# Mutating a nanobody against a cupin domain

Target, a cupin type-2 domain-containing protein from unclassified Methanomicrobiales: MDIQNLFRRVEEAPVDQKTGIRITRITGDEHFSLFAAEIAPQTKLRPHYHESGIEIYQIIEGTGTMKTGRQENGTPVWSEEFPVSRGDCFTIKEGMVHQLANHGSEPLMAAFICPPSHLEGDRFFIA

Starting nanobody, numbered sequentially along the chain: DVQLQASGGGSVQAGGSLRLSCVASQNLFIYVPMGWYRQVPGSQRERVALIFDDNIKYAGSVEGRFTISRDNAKNSIYLQMNNLKPEDSAVYYCRANMADEYWGQGTQVTVSS

Structure prediction before any mutation:
Amino acid sequence: MDIQNLFRRVEEAPVDQKTGIRITRITGDEHFSLFAAEIAPQTKLRPHYHESGIEIYQIIEGTGTMKTGRQENGTPVWSEEFPVSRGDCFTIKEGMVHQLANHGSEPLMAAFICPPSHLEGDRFFIA
Amino acid sequence: DVQLQASGGGSVQAGGSLRLSCVASQNLFIYVPMGWYRQVPGSQRERVALIFDDNIKYAGSVEGRFTISRDNAKNSIYLQMNNLKPEDSAVYYCRANMADEYWGQGTQVTVSS
């Protein structure tokens, strides 16, 4: 059994200097992997979707906003926007365009479970 | 910004070997999925090889002939291409998947019969 600490693993991950975001795999296998992201204040992920499989999110620390919708010709068409905070859990379904954003002054930490392909070849950015 | 610079392409006869290199401008280590893709004009880029943590994957058409590797001290990944075939001719691109995705400028590989 391989025990990993989510906070330490994220602290070791490189910051994407363009976005101010850390994302890395914590544990799992080729079918399901647990990932975690630390999103700096005033920072948002690029909108994207995945063709196969879901993502199960858990907000670990902080607050933010999750936008969801569809894409039309490479442009997001937003349907819903939810405030999210520590302890919130939700599912991003196949094909659902989503964007997690931190509009606050504290880091936002989220964990999510998905096929590892979602951080490999099955991640399609829009806009 | 993360910048990726691919090199090592060239012309070689069928059966030959080439080694591609991709140098990243920042330390990506084992935390970031990286890989090699290739593109023939008029087609979409196809994944050739992927390395992420301990996981390595290859396209079926190159398995057993190509080897991806990583040198974290040099912020680099490599693609050793052995037993090259004319159908391996393409522009080869390296890719890094962080919060955003980053692509190298590409390096041409041409394999003659």

All structures and binding effects were computed, not measured.

Mutant 1. Changing binder tyrosine 31 to tryptophan, asparagine 97 to lysine and tyrosine 102 to leucine was strongly disfavored by the calculation. No reliable pose emerged, so the cause was unclear. Originally, Tyr31 in CDR1 had hydrogen-bonded to target Glu12, while in CDR3 Asn97 bonded to the backbone of target Leu119 and Glu120, and Tyr102 to target Asp16. The starting design was kept.

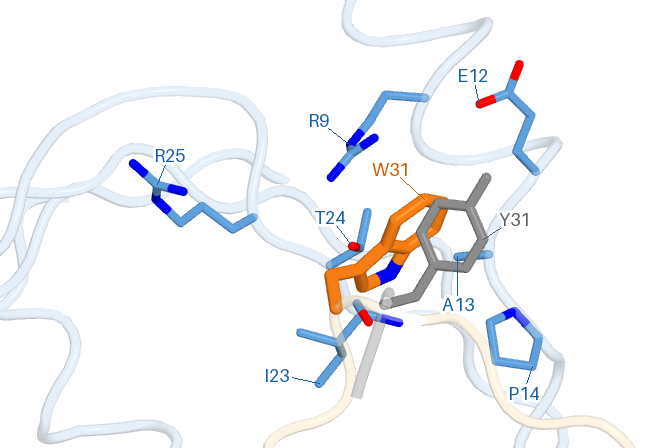
Tyrosine 31 to tryptophan, overlaid on the earlier pose near target Arg9, Glu12 and Pro14, with the old side chain gray, the new one orange and target residues blue. Only one of the repeated predictions is pictured each time, with dashes for its possible hydrogen bonds; the description keeps to bonds found in a majority of the models.

Mutant 2. With aspartate 100 to serine in CDR3, computed binding stayed about level. Asp100 had formed salt bridges with target Lys18 and Arg46. Serine lost these, kept the backbone hydrogen bond to target Asp16 and added another bond to that residue. The salt bridges thus seemed replaceable, but the mutation was not adopted.

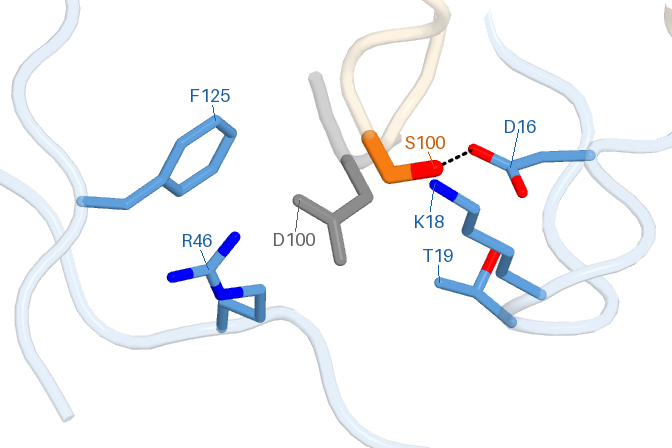
Aspartate 100 to serine beside target Asp16, Lys18 and Arg46.

Mutant 3. Aspartate 100 to leucine was expected to enhance affinity. Leucine kept the backbone bond to target Asp16 and traded the salt bridges for packing against target Lys18, Thr19 and Arg46, while binder Glu101 gained a salt bridge to target Arg123. Lysine and arginine have long hydrocarbon stems, which probably offered leucine a nonpolar surface that serine was too small to use. This became the best design so far.

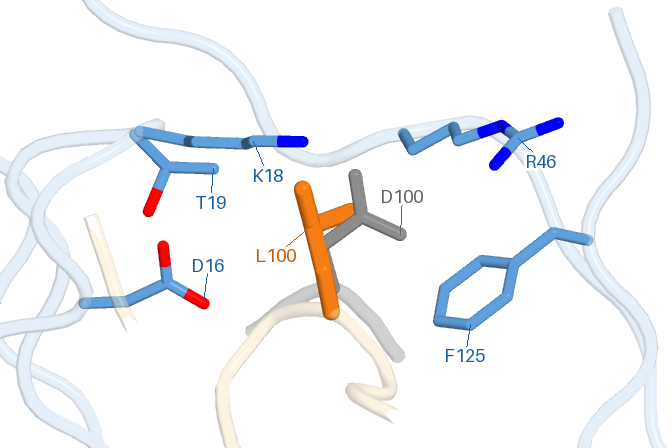
Aspartate 100 to leucine beside target Lys18, Thr19 and Arg46.

Mutant 4. Computed binding went up with asparagine 55 to aspartate in CDR2. Asn55 had only grazed target Arg25 and Glu30, whereas aspartate formed a salt bridge with that arginine. The two side chains are nearly the same shape, so the added charge was the likely cause. Asp55 was carried forward.

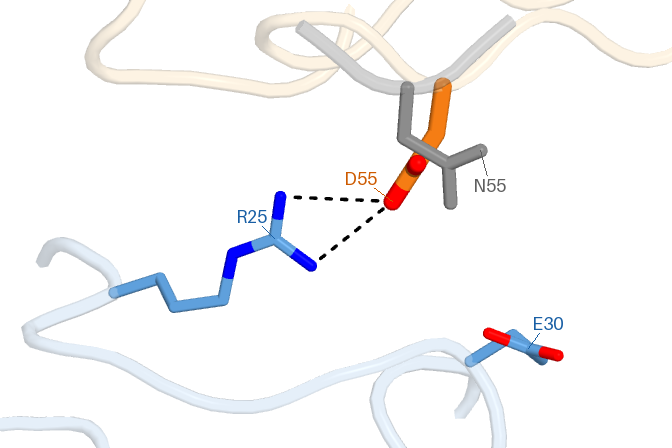
Asparagine 55 to aspartate near target Arg25 and Glu30.

Mutant 5. Tyrosine 31 to aspartate left predicted affinity essentially unchanged. The ring had lain against target Arg9, Glu12, Ala13 and Pro14. Aspartate gave up the Glu12 and Ala13 contacts but formed a salt bridge with target Arg9 and a hydrogen bond to target Thr24. The polar gains may have offset the lost packing. Tyr31 stayed.

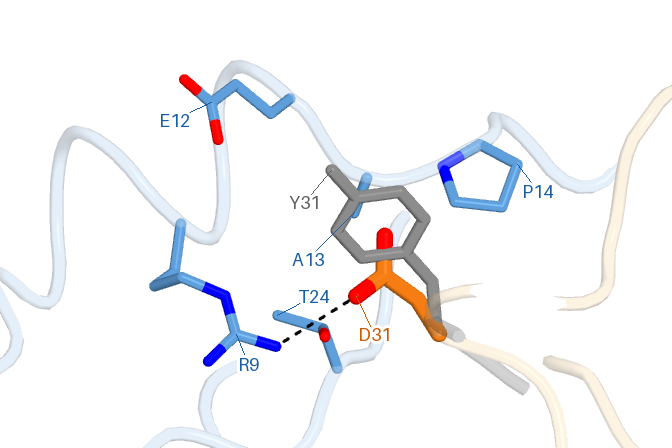
Tyrosine 31 to aspartate among target Arg9, Glu12, Pro14 and Thr24.

Mutant 6. Methionine 98 to phenylalanine in CDR3 was expected to give a much weaker binder. Like methionine, phenylalanine touched target Pro14 and Asp16 and bonded through its backbone to target Arg123. It also reached target Val15 and Ile23, although binder Glu101 lost its salt bridge to Arg123. These contacts did not readily explain so large a drop; the rigid ring may have fitted less comfortably than a flexible chain. Met98 was retained.

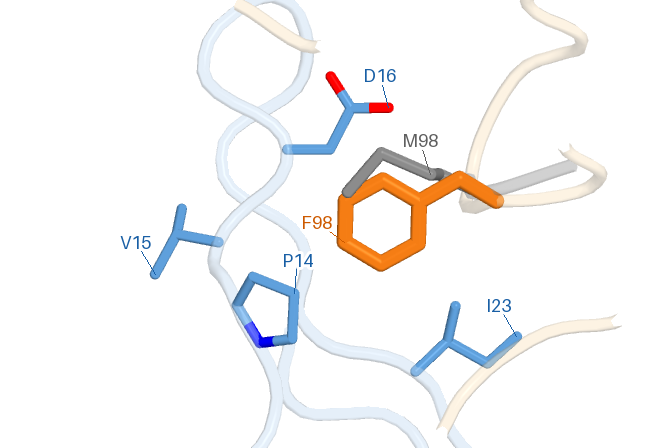
Methionine 98 to phenylalanine near target Pro14, Val15, Asp16 and Ile23.

Mutant 7. Glutamine 26 to tyrosine with tyrosine 102 to arginine sent computed binding sharply down, and the complex could not be modelled with confidence. Gln26 in CDR1 had only brushed target Pro14, Val15 and Gln17, whereas Tyr102 had rested on target Asp16 and Lys18. Arginine may have been repelled by that lysine, but the mutations were not tested separately. Both were dropped.

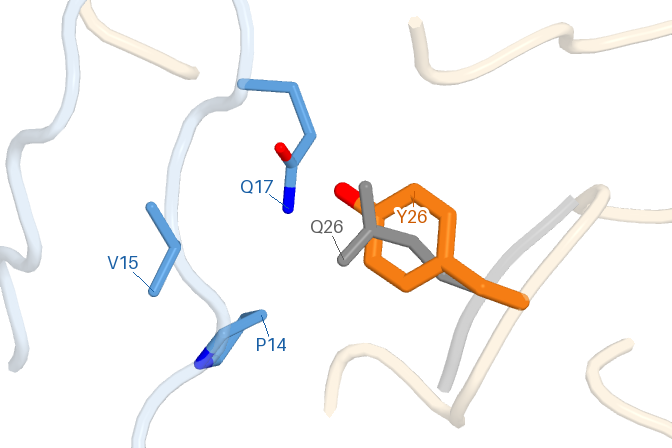
Glutamine 26 to tyrosine, overlaid on the earlier pose near target Pro14, Val15 and Gln17.

Mutant 8. The calculation heavily disfavored tyrosine 31 to glutamate combined with methionine 98 to lysine, and gave no dependable pose. Both original side chains had packed against target Pro14. Placing charges on that nonpolar ring could have been costly, although aspartate alone had been tolerated at binder position 31. The pair was discarded.

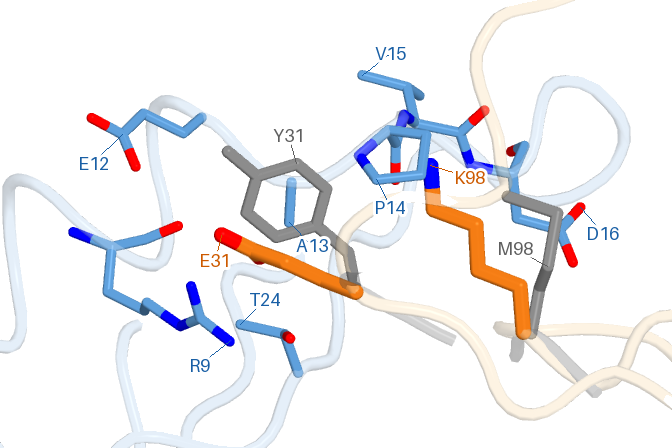
Tyrosine 31 to glutamate and methionine 98 to lysine, overlaid on the earlier pose around target Glu12, Pro14 and Asp16.

Mutant 9. Glutamate 101 to glycine plus tyrosine 102 to leucine was expected to reduce affinity greatly, with no trustworthy pose. Glu101 had paired with target Arg123 and leaned on target Phe125. Glycine could offer neither side-chain contact and might have loosened CDR3, while leucine lacked a hydroxyl to bond with target Asp16. Either could have contributed, and neither was kept.

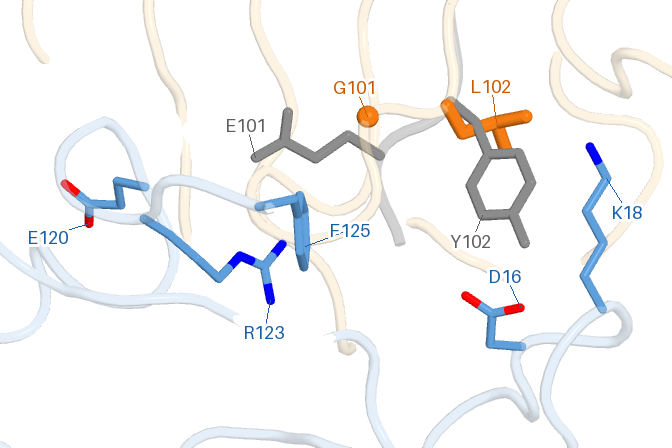
Glutamate 101 to glycine and tyrosine 102 to leucine, overlaid on the earlier pose near target Asp16, Lys18, Arg123 and Phe125.

Mutant 10. Computed binding went down for arginine 95 to tyrosine, at the base of CDR3. Arg95 had been in only light contact with target Glu120, and tyrosine hydrogen-bonded to the backbone of target Gly121. However, binder Asn97 lost its bond to the Glu120 backbone, and binder Pro33 and Phe52 lost packing on target Leu119 and Phe35. Despite new contacts elsewhere, this rearrangement or the missing positive charge near Glu120 may have been costly. Arg95 remained.

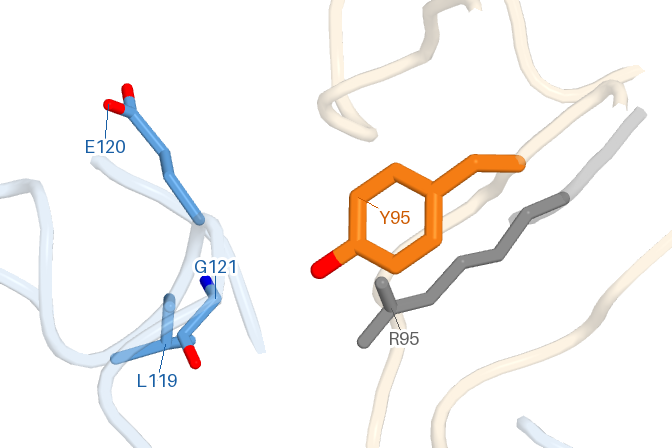
Arginine 95 to tyrosine beside target Leu119, Glu120 and Gly121.

Mutant 11. Isoleucine 30 to aspartate, tyrosine 31 to histidine and phenylalanine 52 to leucine together were expected to make a stronger binder. Asp30, like isoleucine, scarcely reached target Arg9. His31 preserved ring packing from target Arg9 to Pro14, lost the hydrogen bond to Glu12, and both packed against and bonded to Thr24. Leu52 in CDR2 still contacted target Arg25 and Phe35 and added a backbone bond to Arg25. Smaller side chains may have allowed a closer fit, though no single mutation could be credited. All three entered the best design so far.

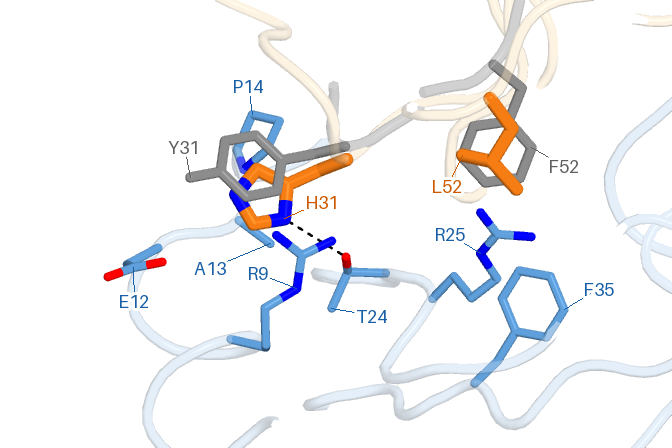
Tyrosine 31 to histidine and phenylalanine 52 to leucine near target Pro14, Thr24, Arg25 and Phe35.

Mutant 12. Predicted affinity fell steeply with asparagine 27 to valine, leucine 52 to glutamine and glutamate 101 to leucine. Val27 lost a marginal contact with target Pro14, Gln52 lost the backbone bond to target Arg25 and the packing on Phe35, and Leu101 touched target Glu120 instead of Phe125. Binder His31 also came away from target Pro14 and Thr24, suggesting that the nanobody had shifted. The set was rejected.

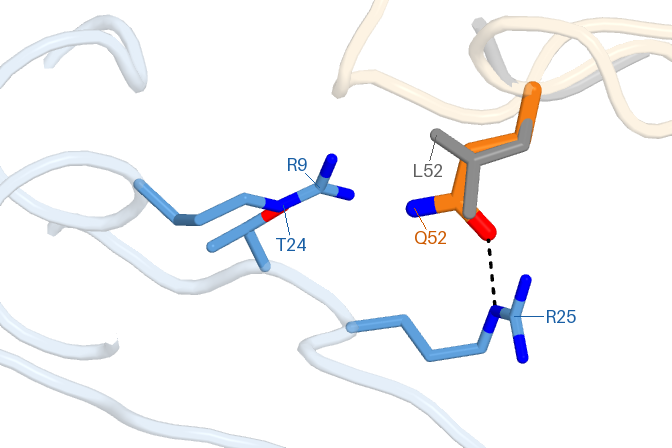
Leucine 52 to glutamine near target Arg9, Thr24 and Arg25, with the old binder overlaid on the new pose.

Mutant 13. Asparagine 97 to aspartate was neither favored nor disfavored by the calculation. Aspartate stayed against target Leu119 and added packing on Glu120 and a salt bridge with Arg123. Meanwhile, binder Leu52 lost its backbone bond to target Arg25 and binder Tyr102 left target Lys18, possibly cancelling the gain. The best design so far was unchanged.

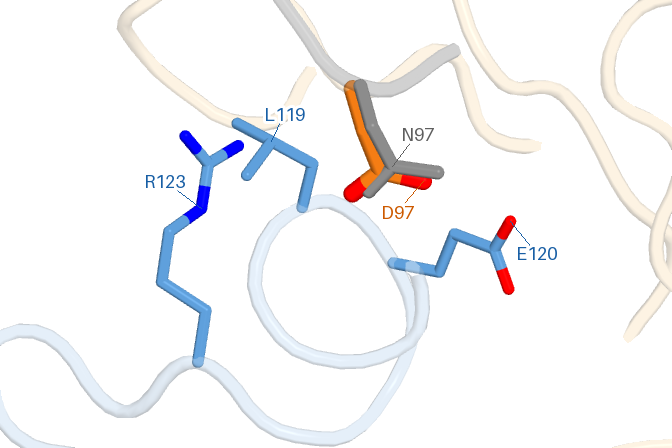
Asparagine 97 to aspartate beside target Leu119, Glu120 and Arg123.

Mutant 14. Histidine 31 to threonine, arginine 95 to methionine and leucine 100 to arginine were expected to weaken binding severely. The pose was too uncertain to interpret. The mutations removed the ring on target Pro14 and Thr24, removed a side chain that bonded to the backbone of target Glu120, and put a positive charge where leucine had met target Lys18 and Arg46. Any of these could have mattered, and none was retained.

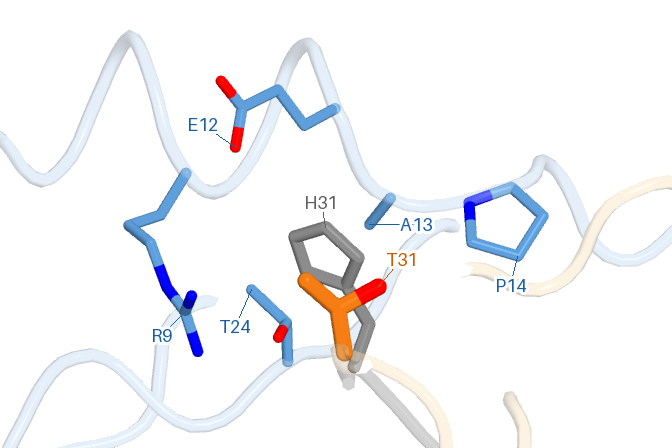
Histidine 31 to threonine near target Arg9, Glu12, Pro14 and Thr24.

Mutant 15. The calculation favored methionine 34 to alanine combined with asparagine 97 to aspartate. Neither residue at position 34 in CDR1 made steady contact with the target. Asp97 packed on target Leu119 and Glu120, this time without the salt bridge. Binder Val2, Gln26 and Asp30 gained contacts with target Asp16, Pro14 and Arg9 respectively, while binder Val32 and Met98 left Pro14. Since Asp97 alone had been neutral, Ala34 appeared to make the difference, at least alongside it, perhaps by letting the loops settle differently. Both were carried forward.

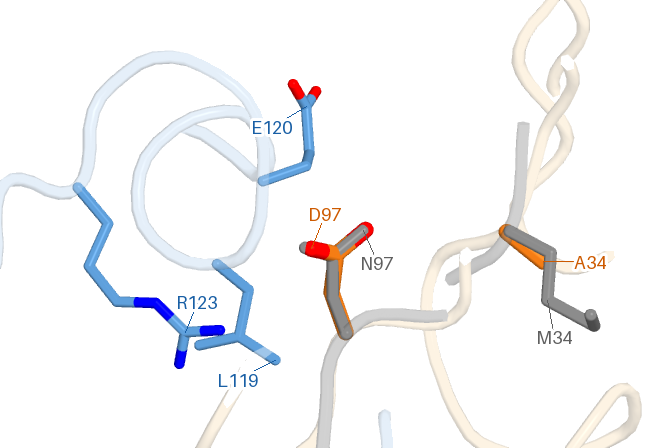
Asparagine 97 to aspartate and methionine 34 to alanine, shown with target Leu119, Glu120 and Arg123.

Mutant 16. Leucine 52 to glutamate with leucine 100 to arginine was expected to be a far weaker binder. Glu52 formed a salt bridge with target Arg25 and a hydrogen bond to Ser33, but its backbone bond to Arg25 disappeared, as did binder Asp55's salt bridge. Arg100 paired with target Asp16, yet lost leucine's packing on Lys18, Thr19, Arg46 and Phe125 and sat near the like charge of Lys18. The new ion pairs apparently could not repay these losses. Both leucines stayed.

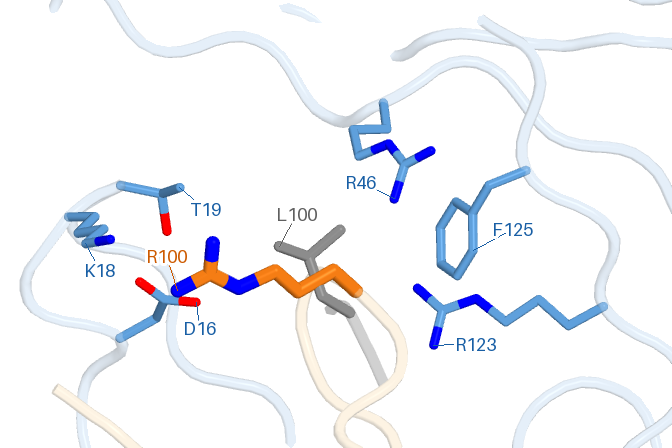
Leucine 100 to arginine among target Asp16, Lys18, Thr19, Arg46 and Phe125.

Mutant 17. Computed binding dropped markedly after valine 32 to isoleucine, leucine 52 to tyrosine and aspartate 53 to lysine. Ile32 had less contact with target Ile23 than valine had. Tyr52 kept the backbone bond to target Arg25 and extended to Glu30 and Pro116. Lys53 exchanged the salt bridge with target Arg25 for one with target Asp2. Reversing the charge beside Arg25 was a plausible cause, though it was not isolated. The mutations were not kept.

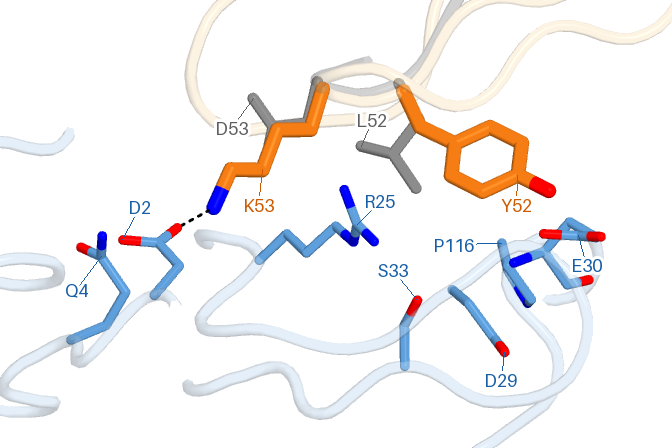
Leucine 52 to tyrosine and aspartate 53 to lysine near target Asp2, Arg25, Glu30 and Pro116.

Mutant 18. Histidine 31 to glutamate with arginine 95 to methionine was strongly disfavored by the calculation, which found no credible pose. His31 had packed on target Glu12, Ala13, Pro14 and Thr24, and glutamate might have brought its charge too close to Glu12. Methionine could not reproduce Arg95's hydrogen bond to the backbone of target Glu120. Their separate effects were unknown, and both were discarded.

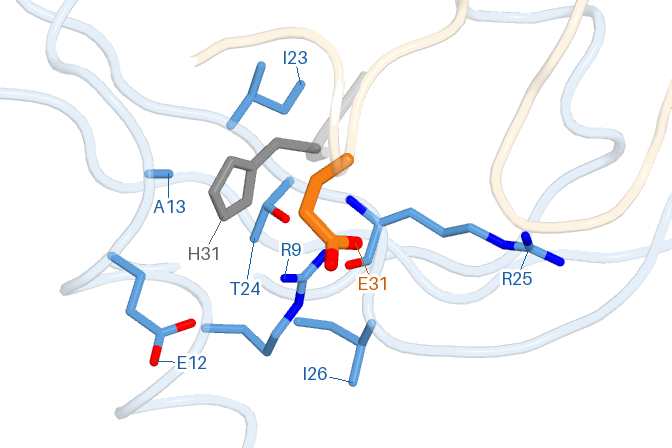
Histidine 31 to glutamate, overlaid on the earlier pose near target Glu12, Thr24 and Arg25.

Mutant 15 was the best design overall, expected to be a much stronger binder than the start and modelled with a confident interface. It carried Asp30, His31, Ala34, Leu52, Asp55, Asp97 and Leu100.

Final sequence: DVQLQASGGGSVQAGGSLRLSCVASQNLFDHVPAGWYRQVPGSQRERVALILDDDIKYAGSVEGRFTISRDNAKNSIYLQMNNLKPEDSAVYYCRADMALEYWGQGTQVTVSS

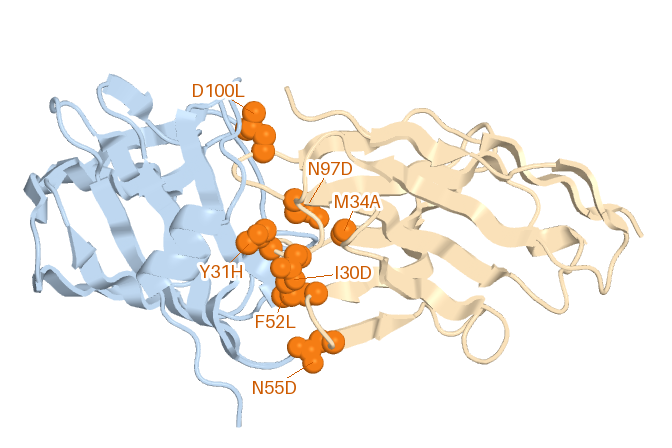
The final complex, with the target pale blue, the binder pale orange and the side chains that differ from the start as orange spheres.

For this target, the predictions favored a nonpolar side chain at binder position 100, against target Lys18, Thr19, Arg46 and Phe125, and negative charge in CDR2, where Asp53 and Asp55 paired with target Arg25. They also favored the combination of Asp30 near target Arg9, a compact histidine ring at 31 against target Pro14 and Thr24, and leucine at 52 beside Arg25. Alanine at 34 was favored alongside Asp97, without steady target contact of its own. Flexible Met98, Arg95 by the backbone of target Glu120, and Tyr102 on target Asp16 appeared worth preserving, although Tyr102 was only ever replaced in combination.

The predictions argued against aromatic replacements at binder positions 95 and 98. Less certainly, because these came with other mutations, they disfavored positive charge at 53 or 100, glutamate at 31 and polar side chains at 52. A new salt bridge did not guarantee better computed binding, especially when it cost existing packing or backbone hydrogen bonds.